# A nanobody against the antitoxin HigA-1

A phenylalanine projects from a helix of the bacterial antitoxin HigA-1, in a hydrophobic patch bordered by glutamates and an arginine. This patch is the target of a nanobody. Every structure and binding effect described here is computed, and none is measured.

Target sequence: MAKKKKKQKDPSLLIHPGEILKSEFLDPMGISMYRLAKSIGVPQTRISNICLGRTSITADTALRLGKFFNMEPEFWSNLQTRYEFDLVLIENGDMLDGIETYQAA

Starting nanobody: DVQLVESGGGLVQPGGSLRLSCAYSGSIYTIKSIDWYRQAPGKERELVAGIPGELVSPADSTNYADSVKGRFTISRDSAKNTVYLQMNSLKPEDTAVYYCNARRLVPALGPNYWGQGTQVTVSS

The two are predicted to dock like this:
Amino acid sequence: MAKKKKKQKDPSLLIHPGEILKSEFLDPMGISMYRLAKSIGVPQTRISNICLGRTSITADTALRLGKFFNMEPEFWSNLQTRYEFDLVLIENGDMLDGIETYQAA
Amino acid sequence: DVQLVESGGGLVQPGGSLRLSCAYSGSIYTIKSIDWYRQAPGKERELVAGIPGELVSPADSTNYADSVKGRFTISRDSAKNTVYLQMNSLKPEDTAVYYCNARRLVPALGPNYWGQGTQVTVSS
């Protein structure tokens, strides 16, 4: 049985999904946050807050981004989930040490 | 932009094993998959094996060309940003230059990236 030991994550490796949206999609494609928000029918503040790392990418936003970029919306949801797990582990990496794995007899 | 560097090629006898490495860096979160291709002299480049990008759904599993199933295994060490191709039970027909390729998540992000290639030679 492979026993995976969760190590405290280096905070410098923490990647907010909005950082990916801004630096890997919008900037290279020359798409402003305003143009994106207008194109997908959401307030610009939703896009700007996501790109600044202030708020999460919700399922609603993931679906709209998936349509706009012609990609699987789950890409964004998985990014958000990974970010949330990483954040918890960085902040409380040893919180799980007191939990014993269920052992079926 | 994504950089790919292959290593681990060499000369090996039939039935032997080699492990190829593909180190990747740069804009890695926009990678849909990292694939191994090979090209034998006088032949077209062909897909050998592929593994999903770091942020693509885990439900998308690895894939293999029929000619290598059961003999080759693709894997990733995310801590080292490296994809491996473990090649077992090597045959002379596996002789080729092996290339690592990063397929982009969407075409609008730019072209796919290729490594420089590493030679694998299987002969007695």

Numbering is sequential along each chain and follows no antibody scheme. The phenylalanine is target F75. The binder's CDR1 loop meets target I15, I20 and E24, CDR2 meets F75, L79 and R82, and CDR3 meets F25, M29, M71 and F75. Each design edits the baseline, the best binder so far.

## The charged rim at E72 and R82

K32R changes a CDR1 lysine that has no steady contact with the target. Its predicted influence on binding is neutral, and the baseline stays. R32 forms a salt bridge with target E72, but exposed charges may gain little by trading water for each other.

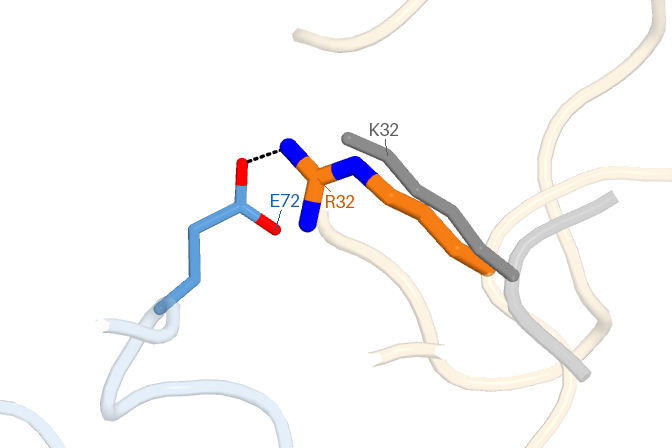
K32R beside target E72, with the old side chain gray, the new one orange and target residues blue. These views use one predicted model apiece and draw its polar contacts as dashes; a bond that most other predictions lack is treated as absent in the text.

L55W replaces a CDR2 leucine lying against target F75, L79 and R82. With it in place, the binder is predicted to bind better, and this becomes the baseline. W55 rests on L79 and R82, while binder T30 gains contact with target F25. A broad ring probably suits the leucine and the long, flat arginine side chain.

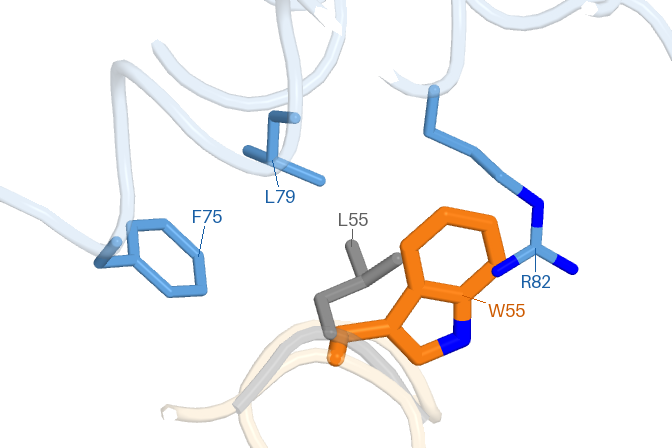
L55W with target F75, L79 and R82.

## The loops around the hydrophobic patch

S27L+Y29D+S57D+L109F touches all three loops. Binder S27 hydrogen-bonds to target E24, Y29 lies on I15 and I20, S57 grazes E72 and N78, and L109 covers F25 and M29. The prediction places this design far below the baseline. No reliable pose emerges. Putting aspartate against hydrophobic residues is a plausible cause, though no edit is isolated.

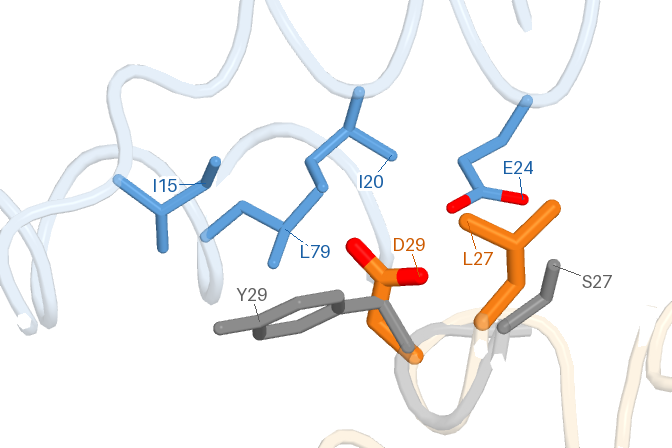
Y29D and S27L laid onto the earlier pose, with target I15, I20, E24 and L79.

G53N adds a side chain at a CDR2 position with no lasting target contact. It is predicted to be detrimental to binding and is dropped. N53 finds no partner either, while binder W55 gains contact with target F75 and a backbone hydrogen bond to N78. These contacts do not explain the loss.

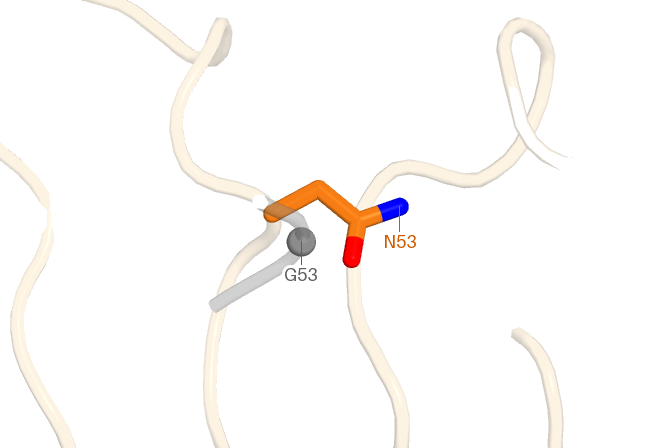
G53N, with no target residue close enough to draw.

In S27K+K32E+W55Q+L105M, the outgoing residues bond to target E24 (S27), brush E72 (K32), rest on L79 and R82 (W55), and cover M71 and F75 (L105). The computed verdict is a large loss. The binder has no dependable placement. E32 could repel target E72 and Q55 gives up the aromatic surface, but their effects cannot be separated from the rest.

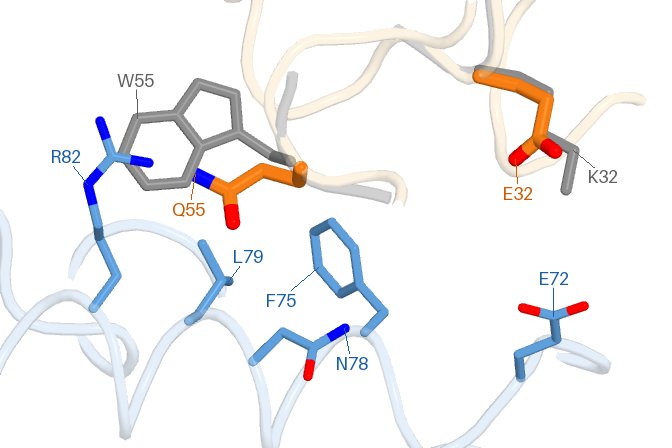
W55Q and K32E laid onto the earlier pose, with target E72, F75, N78, L79 and R82.

S27N+E54M+L105M+A108T again alters the partners of target E24, M71 and F75, along with binder E54, which pairs with target R82, and A108, which skims M29. The set strongly disfavors predicted binding. Its pose is unresolved. Methionine cannot keep the salt bridge to R82, which may be part of the cost.

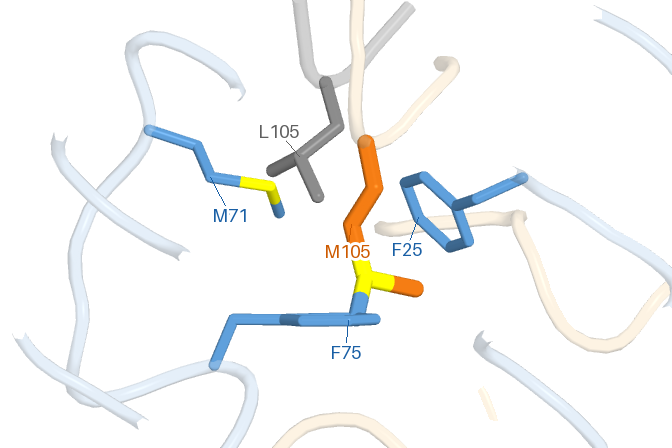
L105M with target F25, M71 and F75.

V106W enlarges the CDR3 valine that sits on target M71. With this edit, the binder is expected to bind far worse. No convincing complex forms in the model, suggesting that tryptophan is too bulky for the space near M71.

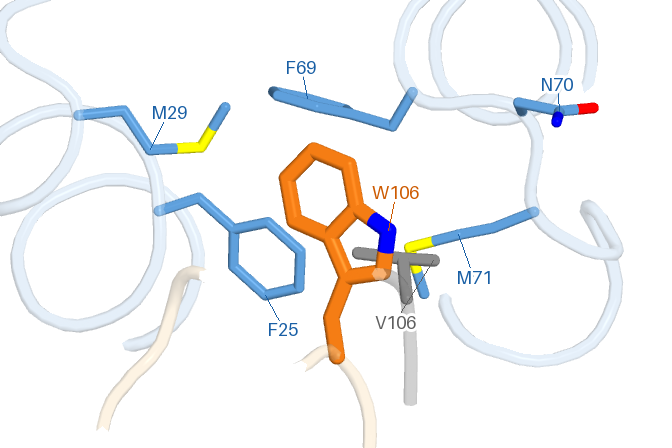
V106W with target F25, M29, F69, N70 and M71.

Y29P+W55F+S57N+L109V replaces the binder residues lying on target I15 and I20 (Y29), on L79 and R82 (W55), near E72 and N78 (S57), and on F25 and M29 (L109). The prediction puts it far below the baseline. The pose is again uncertain. Three hydrophobic contacts shrink at once, and proline may also distort CDR1.

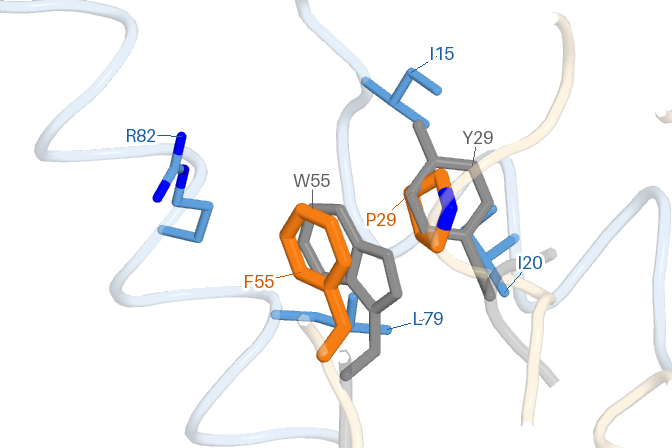
Y29P and W55F with target I15, I20, L79 and R82.

## The F75 helix, CDR2 and CDR3

K32R+S33A+W55F+S57P starts from binder K32 and S57 lightly touching target E72, S57 also near N78, W55 on L79 and R82, and S33 without a steady partner. The combination is predicted to benefit binding, and all four edits enter the baseline. R32 bridges to E72, F55 lies on R82, P57 meets E74 and F75, and A33 makes no steady contact. Proline may stiffen CDR2 while adding nonpolar surface, although the gain belongs to the set.

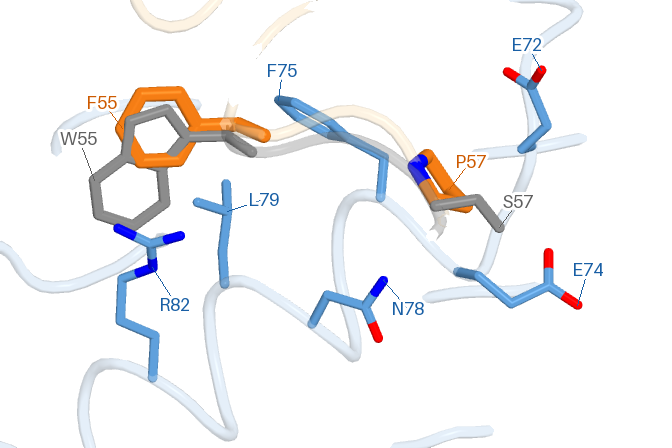
W55F and S57P with target E72, E74, F75, N78, L79 and R82.

P57N+L105F+V106L+L109F changes the residues on target E74 and F75 (P57), on M71 and F75 (L105), loosely near M29, F69, N70 and M71 (V106), and on M29 (L109). The predicted verdict is a large loss. N57 hydrogen-bonds to E72, F105 keeps M71 and F75, L106 reaches F25, M29 and F69, and F109 moves to P28. Binder T30 loses target F25. Despite the new contacts, three larger CDR3 side chains may crowd the patch, or CDR2 may miss its proline.

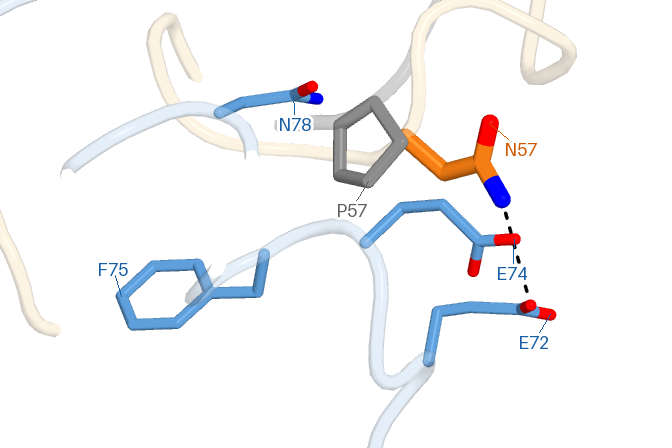
P57N with target E72, E74, F75 and N78.

R104G removes a CDR3 side chain that has no stable target contact. The edit disfavors binding in the model and is not kept. G104 has no partner either, though binder A108 settles on target M29. The cost may lie in a more flexible loop, which the contacts would not show.

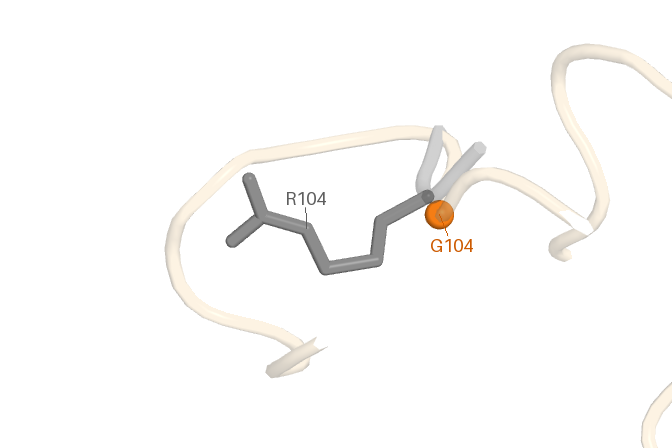
R104G, with no target residue within drawing range.

A108P replaces the CDR3 alanine that skims target M29. With proline there, the binder is expected to bind far worse. P108 has no steady contact, and binder R32 loses its salt bridge to target E72. That distant change suggests a shift in how the binder sits.

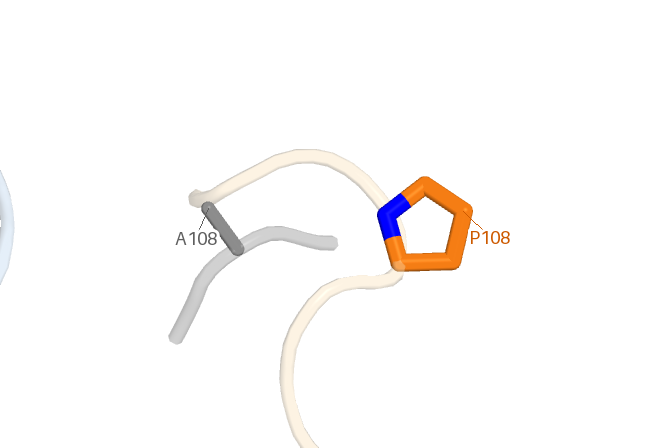
A108P with the old binder laid onto the new pose and no target residue close enough to draw.

P52G+G53N+L105F+A108P alters two CDR2 residues without steady partners, the leucine on target M71 and F75, and the alanine near M29. The prediction places it far above the baseline, which it replaces. F105 spans F25, M71 and F75, and N53 now touches F75, while G52 and P108 make no steady contact. Binder P57 leaves F75, and the hydrogen bond to target E24 passes from binder S27 to the backbone of Y29.

G53N and A108P each lower predicted binding alone, and L105F has appeared in a losing set, so context evidently matters. G52 may free CDR2 to place N53 while F105 fills the aromatic patch, but no single edit can take the credit.

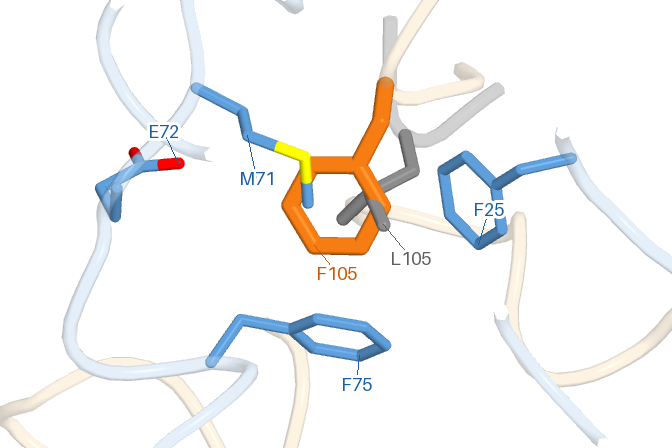
L105F with target F25, M71, E72 and F75.

## The CDR1 and CDR2 flanks

I28R+T30Y+N53M+F55W replaces binder I28, just reaching target E24, T30 on E24 and F25, N53 on F75, and F55. That phenylalanine now lies along F75, N78, L79 and R82, with a backbone hydrogen bond to N78. The set is predicted to be highly detrimental. No trustworthy pose results. Tryptophan at 55 helped earlier, so the trouble may be the combined bulk in a rearranged interface.

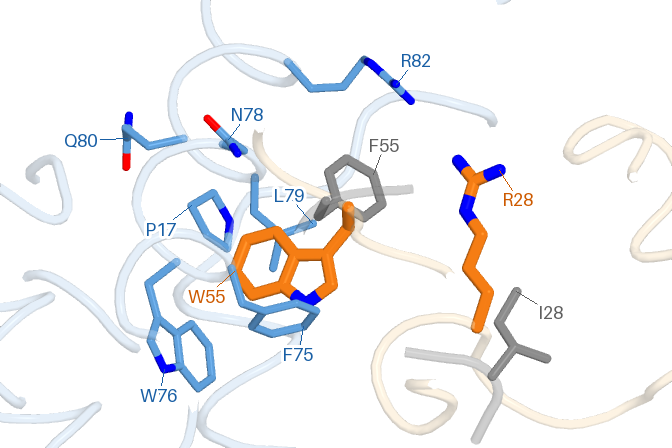
F55W and I28R laid onto the earlier pose, with target P17, F75, W76, N78, L79, Q80 and R82.

S27T adds a methyl group to the serine resting against target E24. The computed verdict is neutral, so serine stays. T27 makes the same contact, and the methyl apparently adds little.

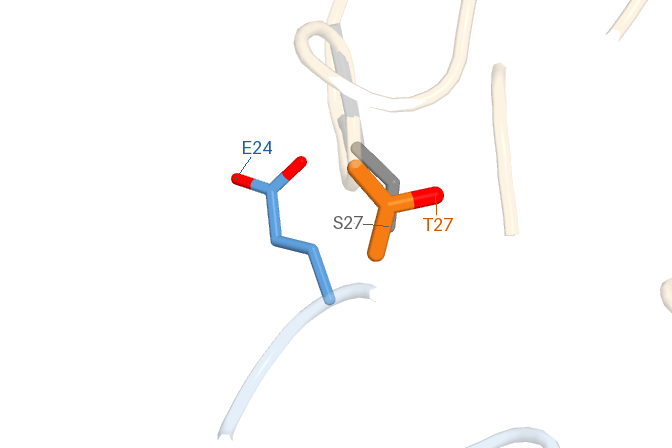
S27T beside target E24.

P57L replaces the proline lying on target E74. It strongly disfavors predicted binding. L57 only grazes N78. Binder S27 regains its hydrogen bond to E24, but Y29 loses its own, and R32 no longer lies against E72. Such widespread changes suggest that proline helps hold this version of CDR2 in shape.

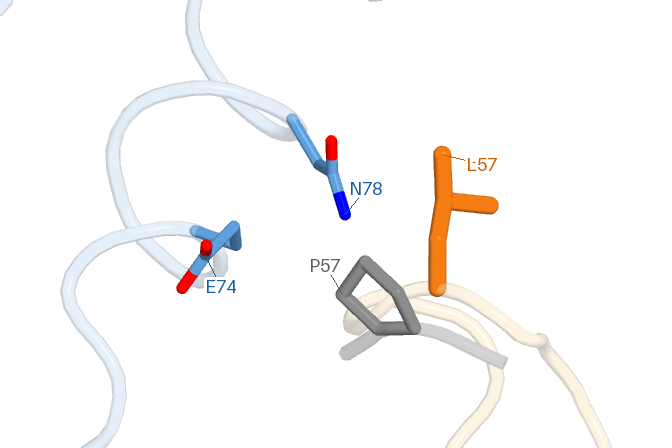
P57L with target E74 and N78.

## What the target wants

The best design carries K32R+S33A+P52G+G53N+L55F+S57P+L105F+A108P. It is predicted to bind far better than the start, with moderate confidence in the modelled interface.

Final nanobody: DVQLVESGGGLVQPGGSLRLSCAYSGSIYTIRAIDWYRQAPGKERELVAGIGNEFVPPADSTNYADSVKGRFTISRDSAKNTVYLQMNSLKPEDTAVYYCNARRFVPPLGPNYWGQGTQVTVSS

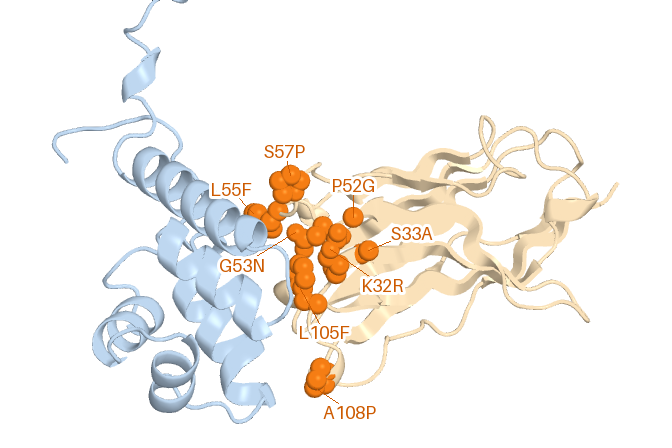
The final complex, with the target pale blue, the binder pale orange and side chains that differ from the start as orange spheres.

The predictions favor aromatic coverage around target F75. Binder position 55 suits a ring along L79 and R82, and F105 covers F25, M71 and F75 in the best combination. Binder Y29 extends the hydrophobic contact to I15, I20 and L79, while a compact V106 fits against M29 and F69.

At the rim, the favored design pairs binder E54 with target R82 and R32 with E72, though R32 alone brings no predicted gain. Small hydroxyl-bearing residues at 27 and 30 sit against E24. Loop shape appears to matter too, favoring P57 and R104, with N53 and P108 supported only alongside G52 and F105.

The predictions argue against tryptophan at 106, leucine at 57 and glycine at 104. Less specifically, they disfavor combinations that strip the hydrophobic contacts at 29 or 55, or enlarge several neighboring side chains together.